Biochemist: The target is a bacterial 3'-5' exonuclease: MSELQEMLNVIRSGEFLILDTETTGLERGEVVQISIIDSAGTPLINTLVKPVEEIPPSTTRIHGITNGMVASAPRFVDFVDNLRQTIGGKQVIVYNAVYDRKMLHQSAEAAGIEKTDWRALSRWWCAMEGFAEVYGDYNSMRRSYRWQKLSTAAQYYHLPVVDAHSALGDCLTTLAICKRMAGI

The starting design is a 70-residue minibinder: NSEEDEREERELRALLESLRRELAIYIALLKNGSKDPDSQKFDIVMIMFLKQEIAEAEARLREVQERKAQ

The two are predicted to dock like this:
Amino acid sequence: MSELQEMLNVIRSGEFLILDTETTGLERGEVVQISIIDSAGTPLINTLVKPVEEIPPSTTRIHGITNGMVASAPRFVDFVDNLRQTIGGKQVIVYNAVYDRKMLHQSAEAAGIEKTDWRALSRWWCAMEGFAEVYGDYNSMRRSYRWQKLSTAAQYYHLPVVDAHSALGDCLTTLAICKRMAGI
Amino acid sequence: NSEEDEREERELRALLESLRRELAIYIALLKNGSKDPDSQKFDIVMIMFLKQEIAEAEARLREVQERKAQ
């Protein structure tokens, strides 16, 4: 069974979570917003996060989150145990799982807390990789399908974009795309 | 054998050239692109991915070159 078919079976089972983050940028980026929803779309975690380093204006232009908005938000260290408990042993779908796991590692590192093996903690699925196969734009040089933006996947299924560029909005969009890929 | 090593080296060099061209495209898009947040986030992800793929292909190329030198 292909990785795509396994992910589709997980989606059909209804036993999965969706996770999304917004971050302070590319290099040494930290999580500034994180949302986790269940398969029904119910938020389990939906919070701003105060980063150790200031949010660059360039990333604020992307997600709309300012240093003022996170000034009183919990720090990563304040909720990381809840995060581990929420996703531990679960099926977790992320539009780009490698990116968000990297951001979780970097946030823990910046906070000076012990490294969590995020990859081992949960079973991770990348919806971007799954959708790339559905979309079908093959790259023969890399022998893989080109990745597509979240908005392209939403447009492919004629889905409305809900509160784009928030972690919760992107979770809900990812969930809708997943259901359309799985035919439910 | 030496024919397999020569073929693998050629393939890795072609792959690296393609990856480097694609990386340059996404770097330029991030610098000069629209304020569309979905595109900016995607470009960041592509840059991260392509840098990792280049590093892996470069490491593999060094392994092939070392085998050829023996």

Where do they meet?

Structural biologist: The binder's second helix lies across a site containing the target's acidic D20 and E22, hydrophobic L26 and I62, and aromatic Y99 and W147. Its first helix reaches the target's M141 and R142 loop. Every structure and outcome here is computed, with nothing measured at the bench.

Biochemist: The first trial makes D36E and D38N. The binder's loop residue D36 grazes the target's H165, and D38, in the second helix, hydrogen-bonds to the target's S151. Do the edits damage binding?

Structural biologist: They don't; predicted binding is stable. N38 hydrogen-bonds to the target's H165 instead, E36 brushes its K149, and the binder's K41 trades the target's E22 for D100. These exchanges may cancel out, and the starting design remains the current lead.

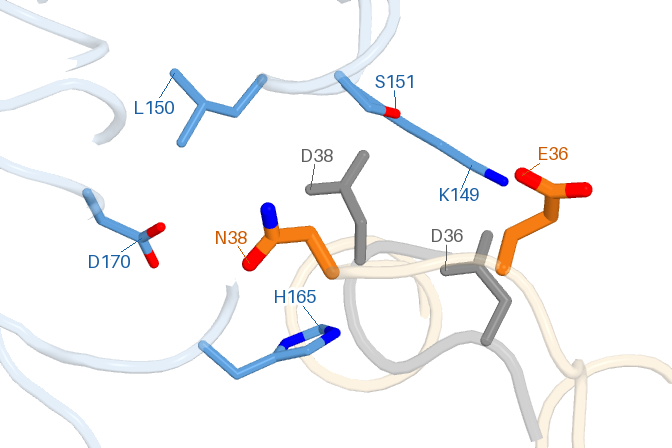
D38N and D36E near the target's K149, S151 and H165, with old side chains gray, new ones orange and target residues blue. Throughout, dashed lines are the polar contacts of just the one model drawn; the text follows the consensus of the predictions, so the two can differ.

Biochemist: Next come P37Q, V45P and L50M, in the second helix. P37 rests against the target's I62 and H165, V45 against its Y99 and W147, and L50 skims its R142. Is this likely to be stickier?

Structural biologist: No, likely far less sticky, with no reliable placement on the target. Proline in mid-helix removes a backbone hydrogen bond, so I suspect V45P, though it isn't isolated.

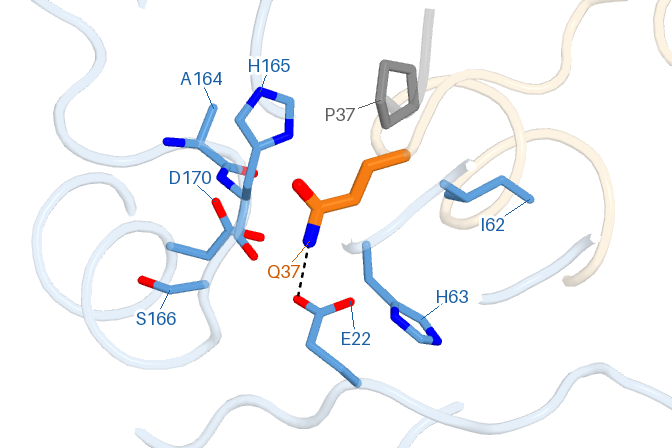
P37Q beside the target's I62, H63 and H165.

Biochemist: What about D38N, S39R and F42R? D38 bonds to the target's S151, S39 to its K149, and F42 nestles among its M128, W147, Q148 and K149. Stronger or weaker?

Structural biologist: Much weaker, it seems, and the model can't dock it convincingly. D38N was tolerated earlier, which points to the arginines. Both bring positive charge near the target's K149, and one displaces a well-enclosed aromatic ring.

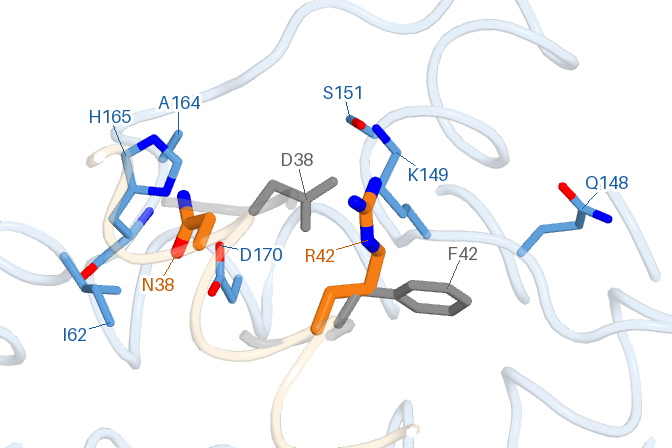
F42R and D38N laid onto the earlier design's pose, near the target's Q148, K149 and H165.

Biochemist: Take Q40V and F49M. The binder's Q40 touches the target's I62, and F49 its W147. Are they likely to hurt?

Structural biologist: No, the predicted interaction stays about the same, so neither is kept. Both contacts survive, and M49 also reaches the target's V98. The binder's E53 gains a salt bridge to the target's R142, perhaps offsetting K41's lost bonds to the target's D20 and T21.

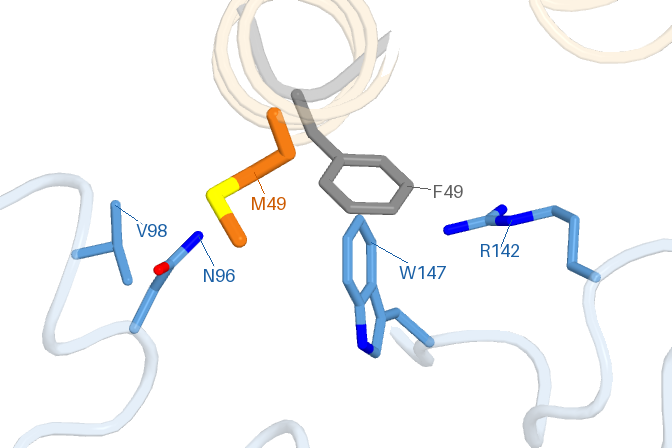
F49M near the target's V98 and W147.

Biochemist: Now E22Y and D38L. The binder's E22, in the first helix, forms a salt bridge with the target's R142, while D38 bonds to its S151. Is this predicted to bind better?

Structural biologist: No, far worse, with no credible binding arrangement. Giving up both polar attachments for larger, uncharged side chains may be too costly.

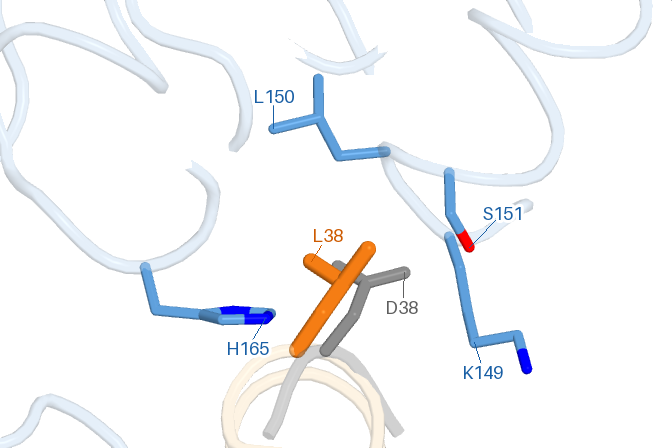
D38L laid onto the earlier design's pose, near the target's K149, S151 and H165.

Biochemist: Q40H and F49H change the binder residues lying against the target's I62 and W147. Beneficial, detrimental or neutral?

Structural biologist: Beneficial, by prediction, and this becomes the current lead. The histidines keep those partners, while the binder's K41 gains contact with the target's Y99 and loses its bridge to the target's E22. A more polar ring may suit these spots, but the contacts don't explain the gain.

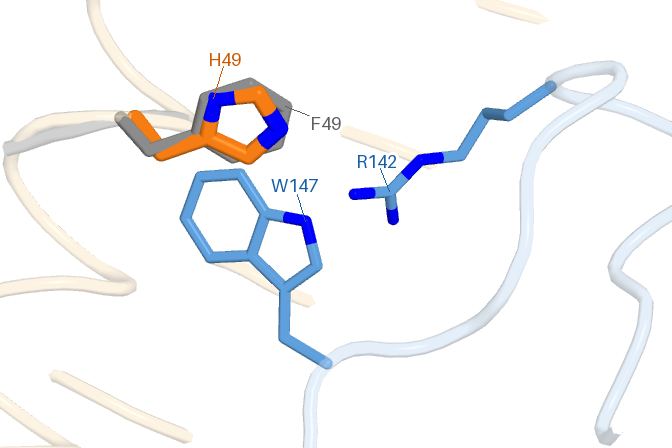
F49H with the target's W147 and R142.

Biochemist: On that lead, consider E22Y and D38M. The binder's E22 pairs with the target's R142, and D38 contacts its K149 and S151. Is binding damaged?

Structural biologist: It is; predicted binding suffers badly. M38 fits against the target's L150, S151 and A164, but the hydrogen bonds to S151 disappear, and Y22 finds no lasting partner. Both E22Y variants also put a bulky hydrophobe at 38, so I can't separate the causes.

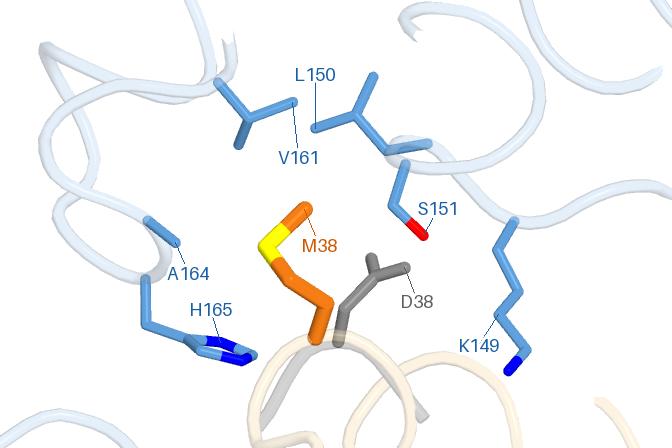
D38M among the target's L150, S151 and A164.

Biochemist: Are S39D and L50D likely to make it stickier? The binder's S39 hydrogen-bonds to the target's K149, and L50 just reaches its R142.

Structural biologist: No, likely unchanged, and the lead stays. The aspartates form salt bridges with those same basic residues, but the cost of shedding water may cancel the attraction.

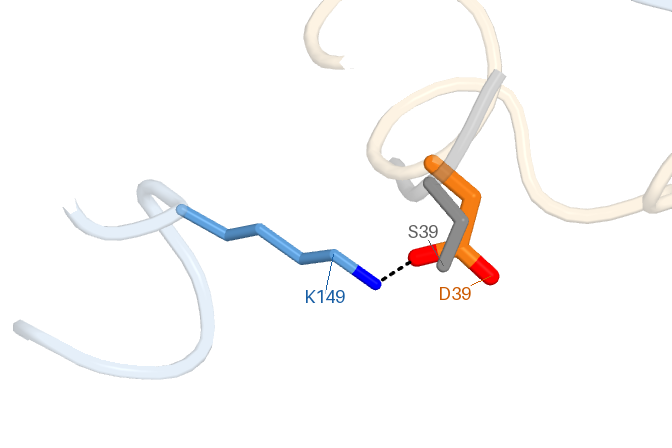
S39D beside the target's K149.

Biochemist: Then D36S, D38S and E53L. The binder's D36 and E53 have no consistent partner, and D38 bonds to the target's S151. A stronger or weaker candidate?

Structural biologist: Stronger, it seems, and all three enter the current lead. S38 touches the target's L150, S36 grazes its I62, and L53 stays unengaged. The binder's P37 adds the target's H63 and A164, and K41 bridges to its D100. Smaller, uncharged side chains may let the helix settle into this acidic site, though no edit earns individual credit.

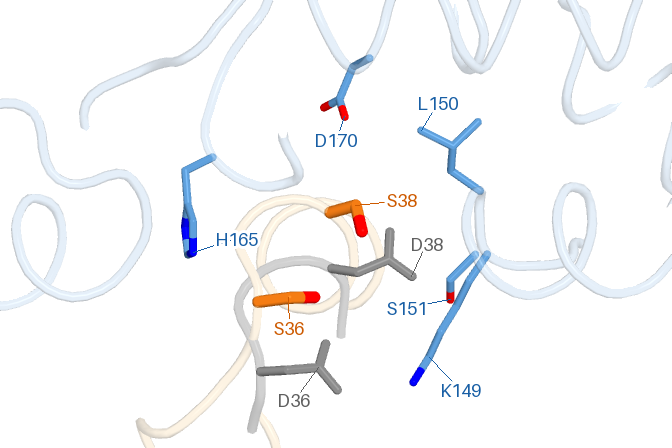
D38S and D36S near the target's L150, S151 and H165.

Biochemist: The binder's M46 and H49 both lean on the target's W147. Would M46Y with H49F hurt?

Structural biologist: Yes, the model expects considerable harm. Both rings still touch W147, and Y46 hydrogen-bonds to the target's R142, but the binder's M48 loses the target's Y99. The added bulk may shift the helix.

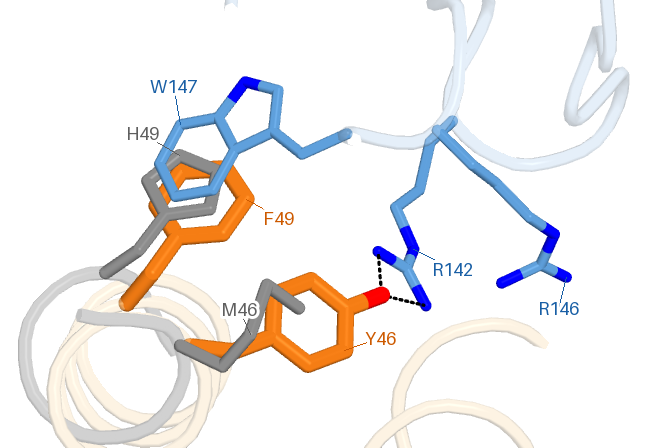
M46Y and H49F around the target's W147 and R142.

Biochemist: Try L19N, R21E and H49E. In the first helix, L19 lies against the target's R142 and R21 has no regular contact; H49 meets the target's W147. A better binder?

Structural biologist: No, predicted comparable, so they aren't retained. N19 hydrogen-bonds to R142, E21 stays free, and E49 still touches W147. Position 49 apparently doesn't require a ring.

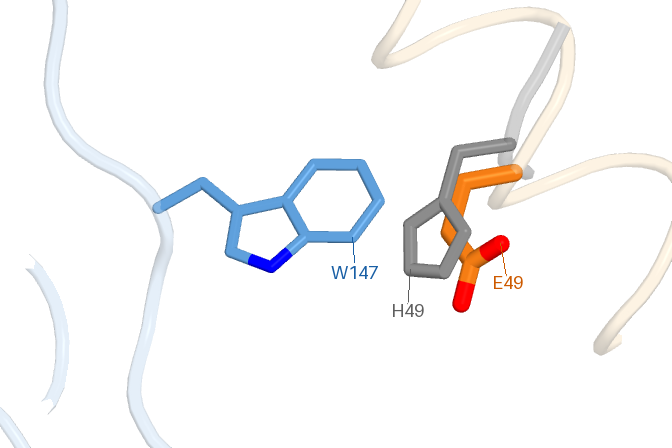
H49E next to the target's W147.

Biochemist: How would you label P37N, K41Y and L50Q? P37 contacts the target's I62, H63, A164 and H165. K41 bridges to its D20 and D100 and bonds to its T21 backbone, while L50 skims its R142.

Structural biologist: Severely detrimental in the prediction, with no trustworthy complex. Tyrosine can't replace lysine's charge in that acidic pocket, although losing the proline's fit could matter too.

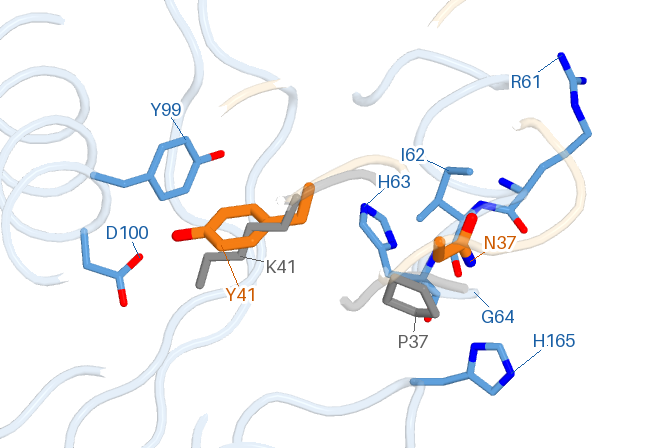
P37N and K41Y laid onto the earlier design's pose, near the target's I62, D100 and H165.

Biochemist: Do L19S, K35A and S39D damage binding? L19 touches the target's R142, the loop residue K35 brushes its I62, and S39 bonds to its K149.

Structural biologist: They don't; modelled binding holds steady, and the lead is unchanged. S19 hardly reaches R142, though the binder's L53 now does. A35 loses contact, and D39 stays beside K149 while bonding to the target's S151. These positions seem forgiving.

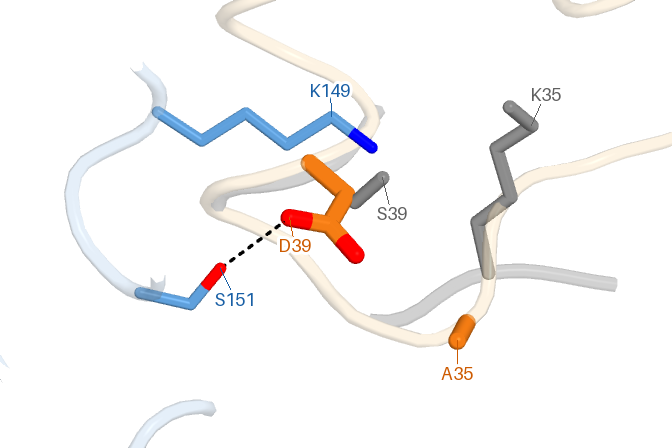
S39D and K35A, with the target's K149 and S151.

Biochemist: Would H40W and H49F make it stickier? The histidines sit against the target's I62 and W147, respectively.

Structural biologist: No, likely less sticky. W40 adds the target's G25 and T59, and F49 keeps W147, but the binder's P37 loses the target's H63 and A164, and S38 loses its L150. Tryptophan may pry that end away, although H49F appears in both recent setbacks around W147 and could contribute.

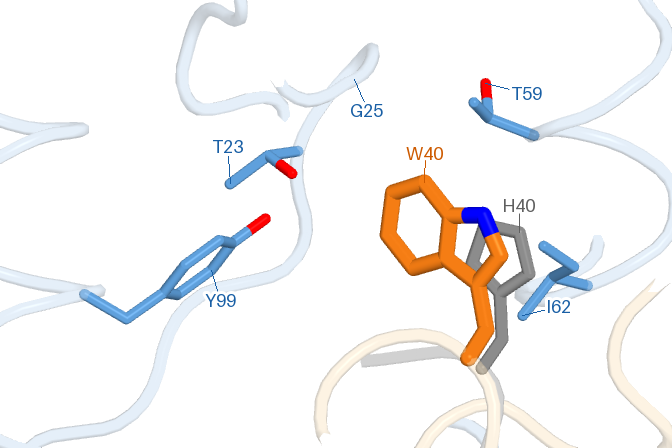
H40W near the target's G25, T59 and I62.

Biochemist: What of L19M and M48L? L19 meets the target's R142, and M48 its L26, Y99 and K102. Stronger or weaker?

Structural biologist: Neither; it seems equivalent. Both keep their partners, as similar hydrophobes might, though the binder's S38 loses the target's L150. The edits aren't adopted.

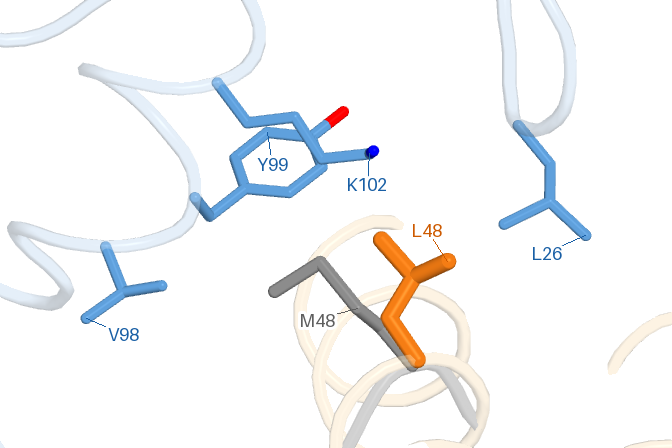
M48L among the target's L26, Y99 and K102.

Biochemist: Which design comes out best?

Structural biologist: The one carrying D36S, D38S, Q40H, F49H and E53L, predicted to bind far better than the start: NSEEDEREERELRALLESLRRELAIYIALLKNGSKSPSSHKFDIVMIMHLKQLIAEAEARLREVQERKAQ

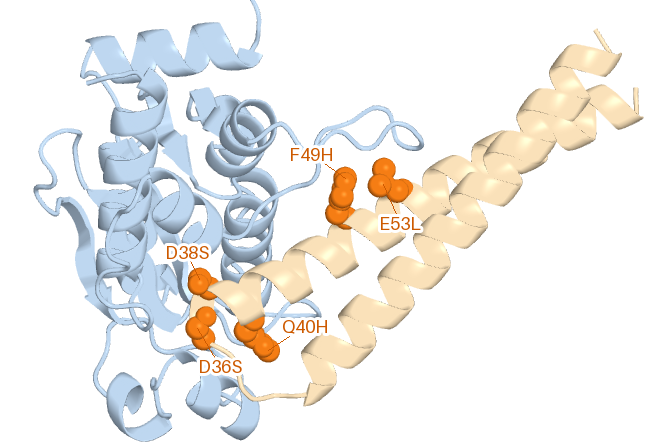
The final complex, with the target pale blue, the binder pale orange and side chains that differ from the start as orange spheres.

Biochemist: So what does this target want?

Structural biologist: The predictions favor an unbroken second helix with K41 reaching into the target's acidic pocket and P37 against its I62 and H165. The binder's hydrophobic F42, V45 and M46 gather around the target's W147, while I44 and M48 cover its L26. The best design has serines at 36 and 38 and histidines at 40 and 49, and keeps its E22 paired with the target's R142. Binder positions 19 and 39 tolerate some variety.

The predictions disfavor proline in mid-helix, arginines near the target's K149, tyrosine at binder positions 22 or 41, and extra bulk at 38, 40 or 46. All these edits came in combinations, so the individual preferences remain inferences.